The target was a bacterial protein containing a DUF4325 domain. Its binding site was largely helical and edged by loops, offering polar, charged and aromatic side chains. The starting binder was a helical miniprotein of 92 residues.

Target sequence: MRSEQVNIMVFEVAGSSICVSSDDGQIVHDRIAAALREGKKVKLSFMNVESLTSAFLNAAIGQLYGEFSEEVIRGGLSVTEMAQDDMGLLKQVVVTAKEFFRDPSRFKKAHAEALEEKDAD

Starting binder: EREREGRRKFRKLIRKLSKIEQRIAVAYYLEDDIKEVKLLKKEMERELKEFKDDIADVDDEEILSNFKKIVKEFNTTDLQFLFFPDYLKKLN

Predicted structure:
Amino acid sequence: MRSEQVNIMVFEVAGSSICVSSDDGQIVHDRIAAALREGKKVKLSFMNVESLTSAFLNAAIGQLYGEFSEEVIRGGLSVTEMAQDDMGLLKQVVVTAKEFFRDPSRFKKAHAEALEEKDAD
Amino acid sequence: EREREGRRKFRKLIRKLSKIEQRIAVAYYLEDDIKEVKLLKKEMERELKEFKDDIADVDDEEILSNFKKIVKEFNTTDLQFLFFPDYLKKLN
């Protein structure tokens, strides 16, 4: 059981072919993370997903890099039935998530400074 | 037929926004170019305004519901690569 594969259908979990919110991404993320914590492999299918955004992907997949190592994710998560353009978007989401979670305090400080500072231009 | 046209326009919007979001992430995390981030944010605002005008006569509930989600996400996202001080001030 703990070495089993879990099949997750994004369309069924999100309830829509249009996946554009971080709230829906979080629901998908929680299902993936639960399975990975149990040592299971996850096959994440994007069948019937017509549109998606980086907000959805960052919540669903990018956040995994905050809890799991790249090795665990590479060995435990496979993505299937995703359109080629969306794979490119996912690649960028992964790159930026890895950079963020490498040192989150760097980005939290920069974010707070950008929100508190006025543009001097 | 109109529903097909509205759905086609919506898919085009999503593709445009996804490219802009990807450019924002690159500009912020990889290039450290906050000025480019601000310009790209304004481009997203323009695309959303144009689409709202384009779908004024569309009655597809799925498109309208998901457009509202996109606008909410744009206004309230706390993604670490979206630093828009002027954007947050406009929402208040």
């Amino acid at each position: 059981m703990r070495s089993e594969q879990v099949n997750i259908m994004v369309f069924e979990v999100a309830g829509s072919s249009i996946c554009v919110s971080s709230d829906d991404g979080q629901i998908v993320h929680d299902r993936i993370a639960a399975a990975l914590r149990e040592g299971k492999k996850v096959k994440l299918s994007f069948m019937n997903v017509e549109s998606l955004t980086s907000a959805f992907l960052n919540a669903a997949i990018g956040q995994l890099y905050g809890e799991f190592s790249e090795e665990v994710i590479r060995g435990g998560l496979s993505v299937t039935e995703m359109a080629q353009d969306d794979m490119g978007l996912l690649k960028q989401v992964v790159v930026t998530a890895k950079e963020f979670f490498r040192d989150p305090s760097r980005f939290k400080k920069a974010h707070a400074e950008a929100l508190e500072e006025k543009d001097a231009d | 037929e109109r529903e097909r046209e509205g759905r086609r326009k919506f898919r085009k919007l999503i593709r445009k926004l996804s490219k802009i979001e990807q450019r924002i992430a690159v500009a912020y995390y990889l290039e450290d170019d906050i000025k480019e981030v601000k310009l790209l944010k304004k481009e997203m605002e323009r695309e959303l305004k144009e689409f709202k005008d384009d779908i004024a006569d569309v009655d597809d509930e799925e498109i309208l519901s998901n457009f509202k989600k996109i606008v909410k996400e744009f206004n309230t996202t706390d993604l670490q690569f979206l630093f828009f001080p002027d954007y947050l001030k406009k929402l208040n």

All structures and binding outcomes here were computed, not measured. Each step edited the working design, the best binder so far, and was compared with it.

The first step scored the E73S/F83E/P85K variant, and the predicted verdict was detrimental. Binder Glu73, in helix 3, had hydrogen-bonded to target Ser22, which the shorter serine no longer reached. The new loop glutamate settled against target Ser22, Ala55 and Asn58, while the lysine only grazed target His111.

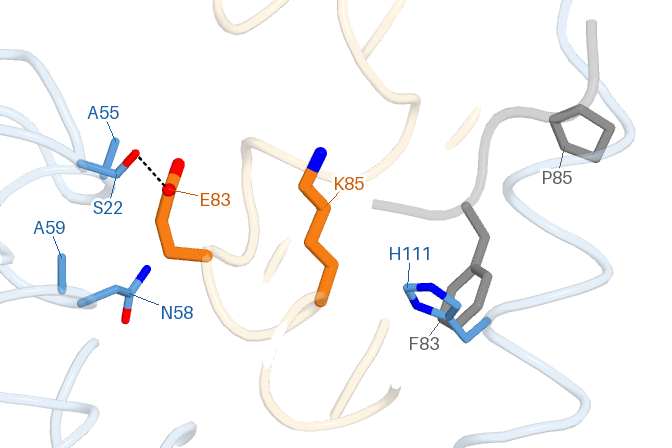
F83E/P85K near target Ser22, Ala55, Asn58 and His111, with the old binder overlaid on the new pose; old side chains are gray, new ones orange and target residues blue. Throughout, dashed lines are the polar contacts of just the one model drawn; a bond that most other predictions lack is treated as absent in the text.

Adding Y29L/E73S/F83E was predicted to make binding no different. In helix 1, leucine kept binder Tyr29's contacts with target Phe100 and Phe107 and added Thr96, perhaps offsetting the lost bonds to target Ser22. The starting binder stayed.

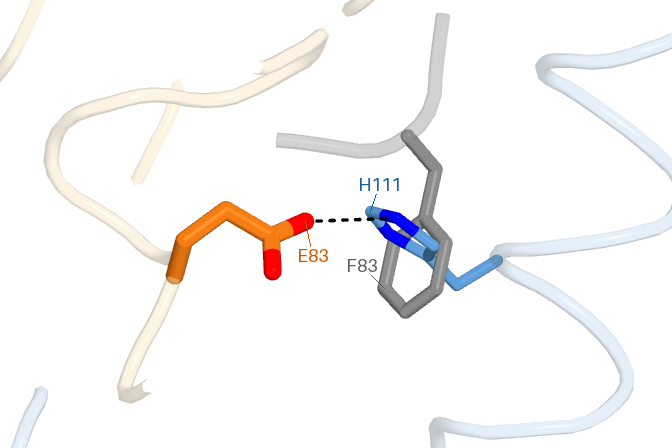
F83E near target His111, with the old binder overlaid on the new pose.

With E21K/K38Q installed, the model predicted an inferior binder. Binder Glu21, in helix 1, had hydrogen-bonded to target Ser54, but lysine's side chain cannot accept such a bond. The glutamine in helix 2 also traded a salt bridge with target Asp119 for a hydrogen bond to Glu117.

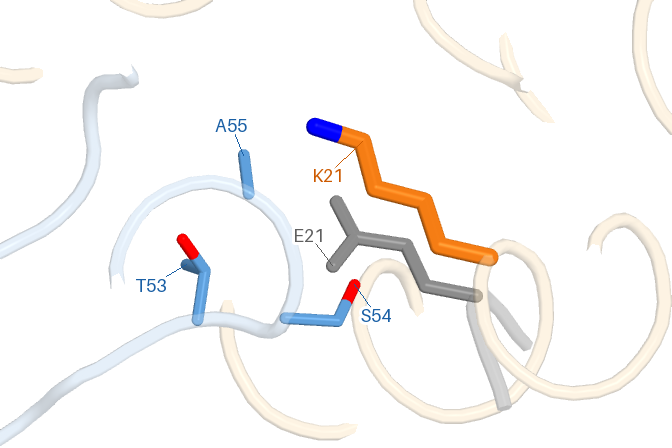
E21K beside target Thr53, Ser54 and Ala55.

The Y29Q/P85G/K89D change seemed to hurt predicted binding. Glutamine lost the tyrosine's packing on target Phe100 and Phe107, and the pose shifted. The other two edits, in helix 4, made little contact.

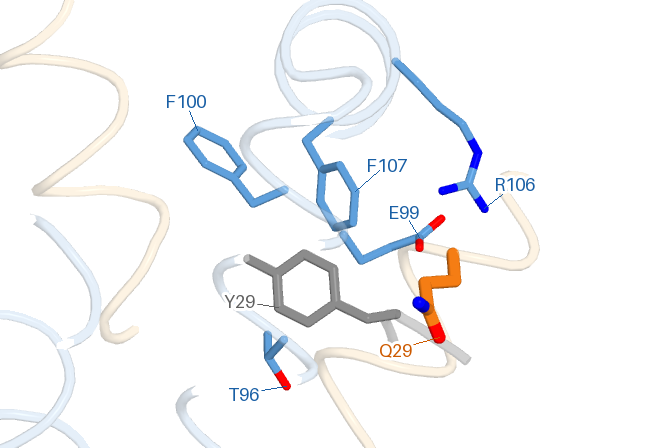
Y29Q near target Phe100, Arg106 and Phe107.

For A25D/Y28F, both in helix 1, the computed verdict was beneficial. Where alanine had just brushed target Thr96, aspartate hydrogen-bonded to Ser54. Phenylalanine kept the tyrosine's contact with target Phe107 and extended it to Ala110 and His111. Either edit could have been responsible, and both entered the working design.

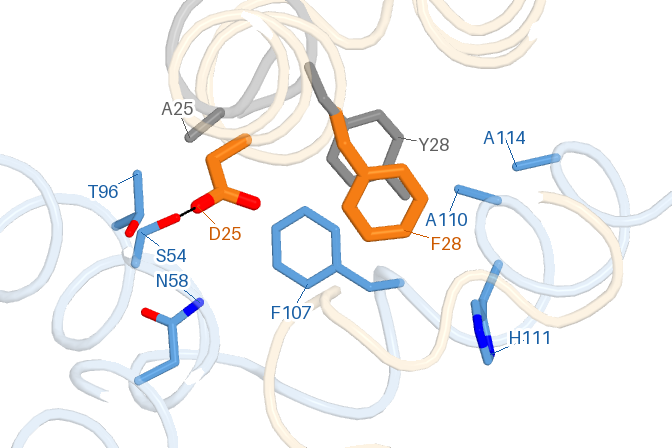
A25D/Y28F with target Ser54, Phe107, Ala110 and His111.

Adding E21K/E73L/F83Y was expected to weaken binding. The tyrosine found target Asn58 and Thr96, but both glutamates' hydrogen bonds disappeared: binder Glu21's to target Ser54 and Ala55, and binder Glu73's to target Ser22. Those losses probably outweighed the new packing.

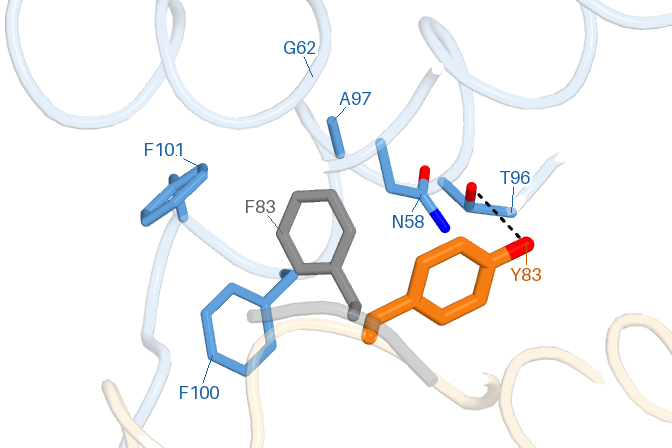
F83Y near target Asn58, Thr96 and Phe100.

E21Q/F28I/L30Y gave an equivalent binder in the prediction. Glutamine rested on target Ser54 without the old hydrogen bonds, isoleucine held only Phe107, and tyrosine lost the leucine's contacts with Val95, Thr96 and Glu99. The contacts did not explain why this cost so little. The edits were not kept.

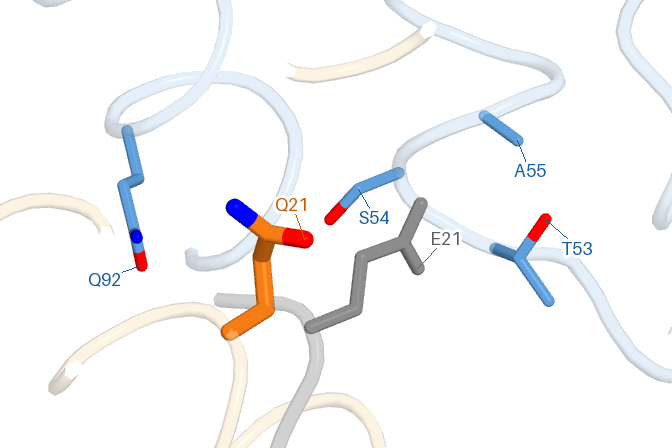
E21Q with target Thr53, Ser54, Ala55 and Gln92.

The E1S/E21Q change seemed to do nothing to modelled binding and was also set aside. Binder position 1 stayed clear of the target, and glutamine again lay against target Ser54. Apparently position 21 could do without its negative charge and hydrogen bonds.

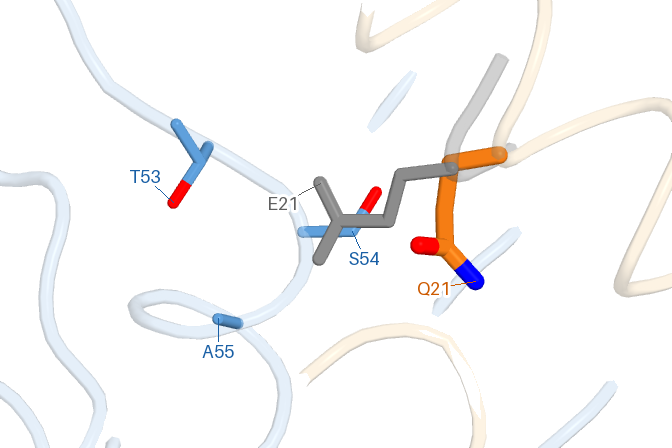
E21Q beside target Thr53, Ser54 and Ala55.

Scoring Q22F/N92Q returned a strongly detrimental prediction. Binder Gln22, in helix 1, had packed on target Leu89 and hydrogen-bonded to Gln92; phenylalanine retained only packing on that glutamine. The binder's last residue also lost its hydrogen bond to target Lys108. A bulky nonpolar ring may have suited position 22 poorly, though it was never tried alone.

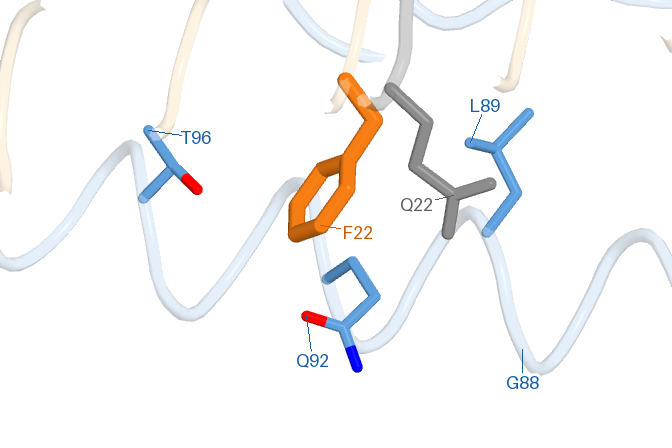
Q22F near target Leu89, Gln92 and Thr96.

Adding Y29A/E73S/F83E made predicted binding weaker. Alanine was too small to cover target Phe100 and Phe107, and serine gave up its bonds to target Ser22, although the new glutamate supplied one. The similar leucine variant had held level on the earlier design, suggesting that nonpolar bulk mattered at binder position 29.

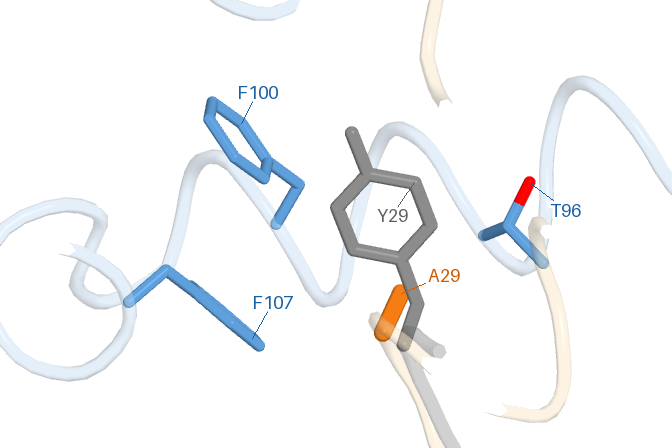
Y29A with target Thr96, Phe100 and Phe107.

With F28L/Y87Q/L88I installed, the binder was predicted to be equivalent, so the working design stood. Leucine let go of target Phe107 but kept Ala110 and His111. In helix 4, glutamine kept target Phe101 while losing Phe100 and Pro104, and isoleucine preserved the contacts with Phe100 and His111. Binder position 28 evidently did not need a ring.

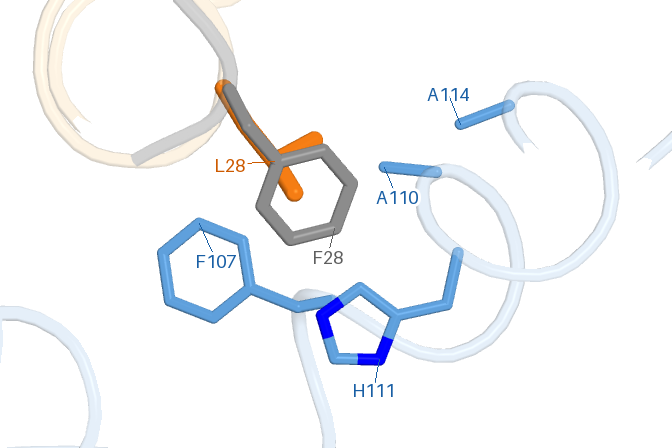
F28L near target Phe107, Ala110 and His111.

The Y29D/L82K change seemed to hurt badly in the model. Aspartate abandoned target Thr96, Phe100 and Phe107 and brought a negative charge close to Glu99, so repulsion likely compounded the lost packing. The loop lysine gained a backbone hydrogen bond to target Asn58.

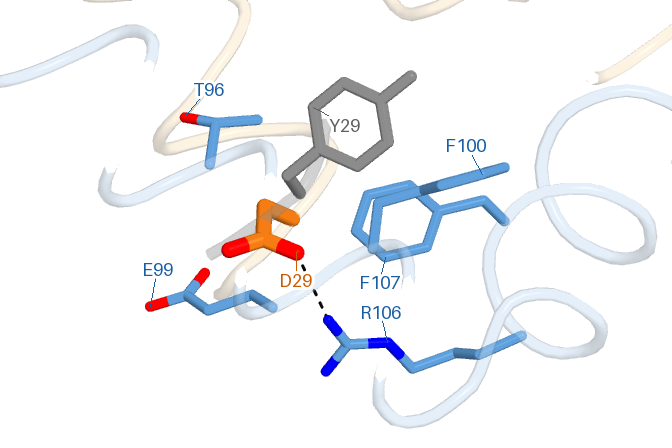
Y29D with target Glu99, Phe100 and Phe107.

The predicted verdict on R11E/K69A was detrimental. In helix 1, glutamate replaced a lightly engaged arginine and put like charge beside target Glu50. In helix 3, alanine removed the salt bridge to target Asp24. Both plausibly worsened the match to this acidic surface.

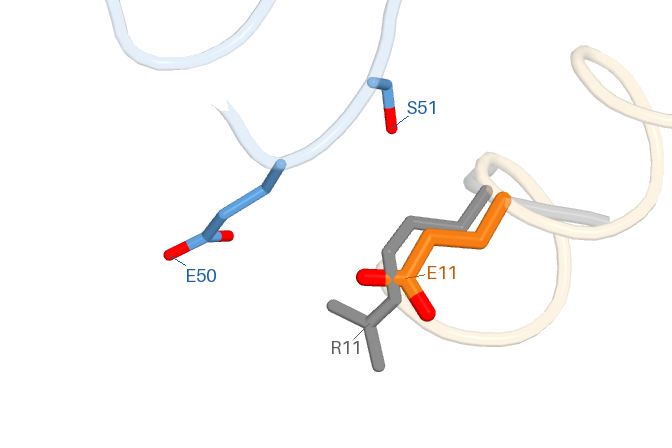
R11E beside target Glu50 and Ser51.

Adding Y29L/E73S/F84Y was expected to loosen binding. Leucine preserved the old packing, and the loop tyrosine kept binder Phe84's contacts with target Asn58, Gly62, Gln63, Phe100 and Phe101. Serine again lost target Ser22. That loss, or an extra hydroxyl in a snug pocket, might explain the result.

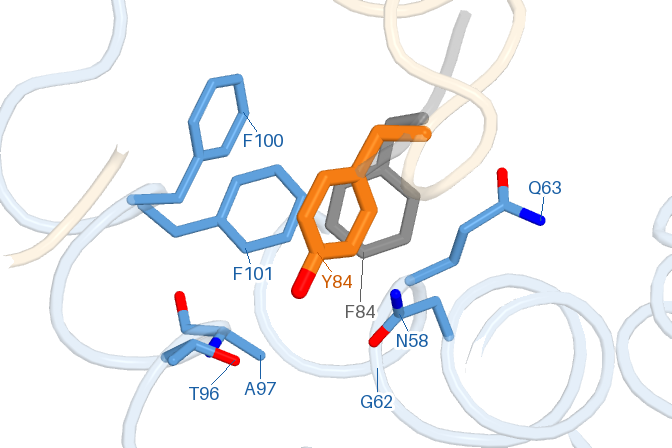
F84Y among target Asn58, Gly62, Gln63, Phe100 and Phe101.

With I14T/D25M/F83L installed, the model predicted a superior binder. In helix 1, threonine exchanged isoleucine's contacts with target Val20 and Ser51 for Thr53, and methionine packed on Asn58 in place of aspartate's bond to Ser54. The loop leucine reached target Phe107, whereas phenylalanine had only skimmed Phe100. Binder Arg15 also formed a salt bridge with target Asp85. No edit could be credited alone, and all three joined the working design.

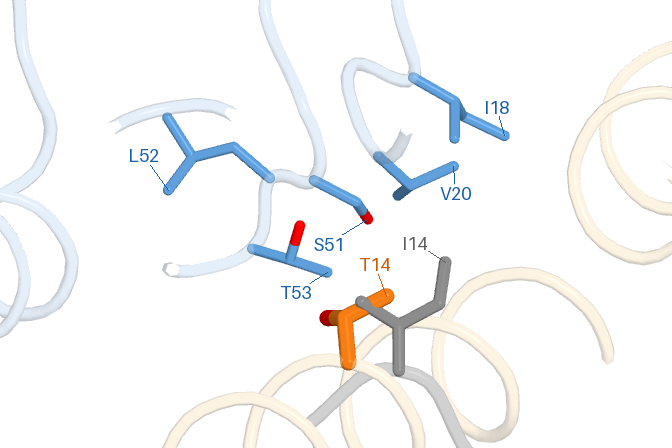
I14T near target Val20, Ser51 and Thr53.

The E62Q/L83E change seemed to hurt predicted binding severely. Binder Glu62, in helix 3, had hydrogen-bonded to target Ser16 and Ser17 and packed on Ile18; glutamine hardly met that loop. The new glutamate left target Phe107 for His111, the pose shifted, and binder Arg7 lost its salt bridge to target Glu50.

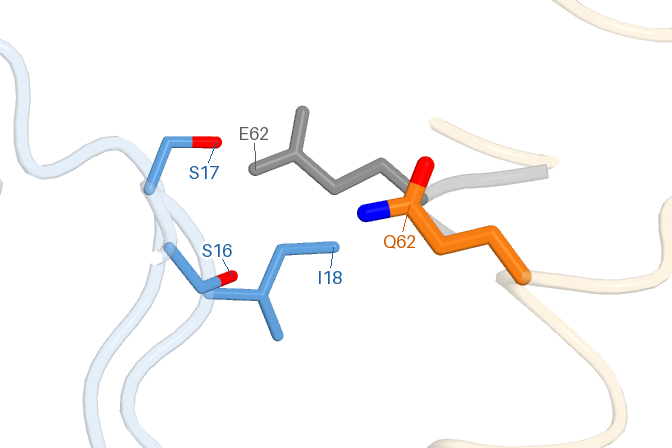
E62Q beside target Ser16, Ser17 and Ile18.

Scoring K9R/L83E gave a detrimental prediction. Neither side chain at binder position 9 engaged the target, so the likelier cause was glutamate giving up leucine's packing on target Phe107, despite hydrogen-bonding to His111. The larger drop in the previous step suggested that E62Q had carried its own cost.

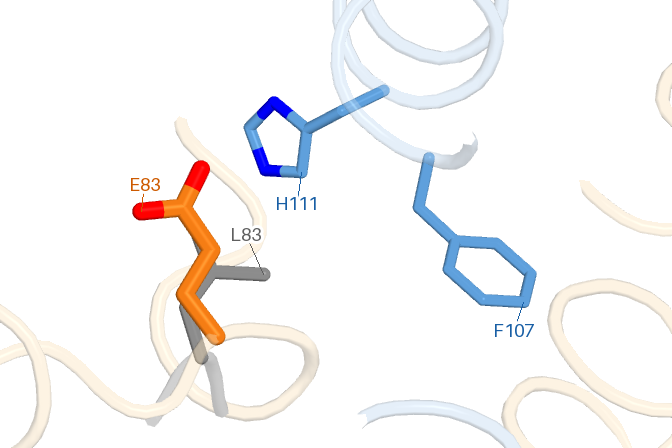
L83E with target Phe107 and His111.

Adding M25D/Y29A/L39R was predicted to weaken binding. Aspartate hydrogen-bonded to target Asn58, where methionine had packed, and the arginine in helix 2 made no lasting contact. Alanine again failed to cover target Phe100 and Phe107, a plausible cause, and the pose shifted.

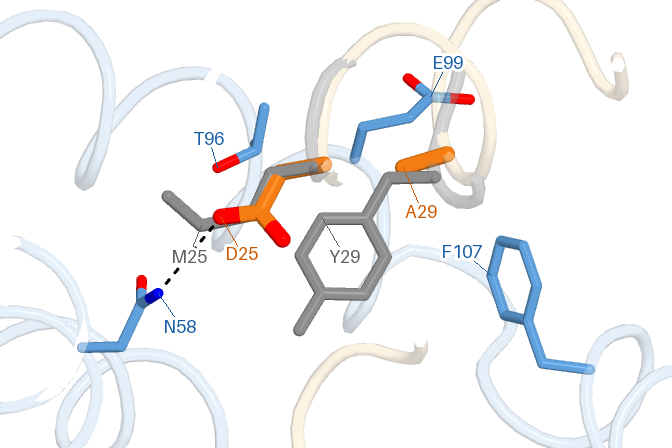
M25D/Y29A near target Asn58, Thr96 and Phe107, with the old binder overlaid on the new pose.

The best design overall therefore carried I14T/A25M/Y28F/F83L relative to the start. It was predicted to bind far better, with a confidently modelled interface.

Final binder: EREREGRRKFRKLTRKLSKIEQRIMVAFYLEDDIKEVKLLKKEMERELKEFKDDIADVDDEEILSNFKKIVKEFNTTDLQFLLFPDYLKKLN

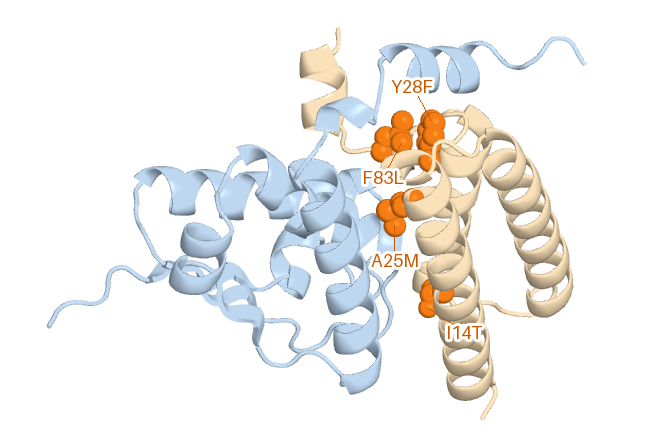
The final complex, with the target pale blue, the binder pale orange and side chains that differ from the start as orange spheres.

So what did this target want? The predictions favored nonpolar cover for its aromatic patch around Phe100 and Phe107. That meant tyrosine or possibly leucine at binder position 29, phenylalanine or a branched hydrophobic residue at 28, and leucine at 83, with Phe84 seated alongside. Threonine at 14 and methionine at 25 were favored as part of a set.

Around the patch, the predictions favored polar partners: binder Gln22 against target Ser54 and Gln92, binder Glu62 at target Ser16 and Ser17, binder Glu73 at target Ser22, and glutamate or glutamine at binder position 21. Binder Arg7, Arg15 and Lys69 paired with target Glu50, Asp85 and Asp24, respectively.

The choices to avoid, though all were tried in combination, were small or polar residues at binder position 29, lysine at 21, phenylalanine at 22, glutamine at 62, glutamate in place of Leu83, and negative charge facing target Glu50 or Glu99.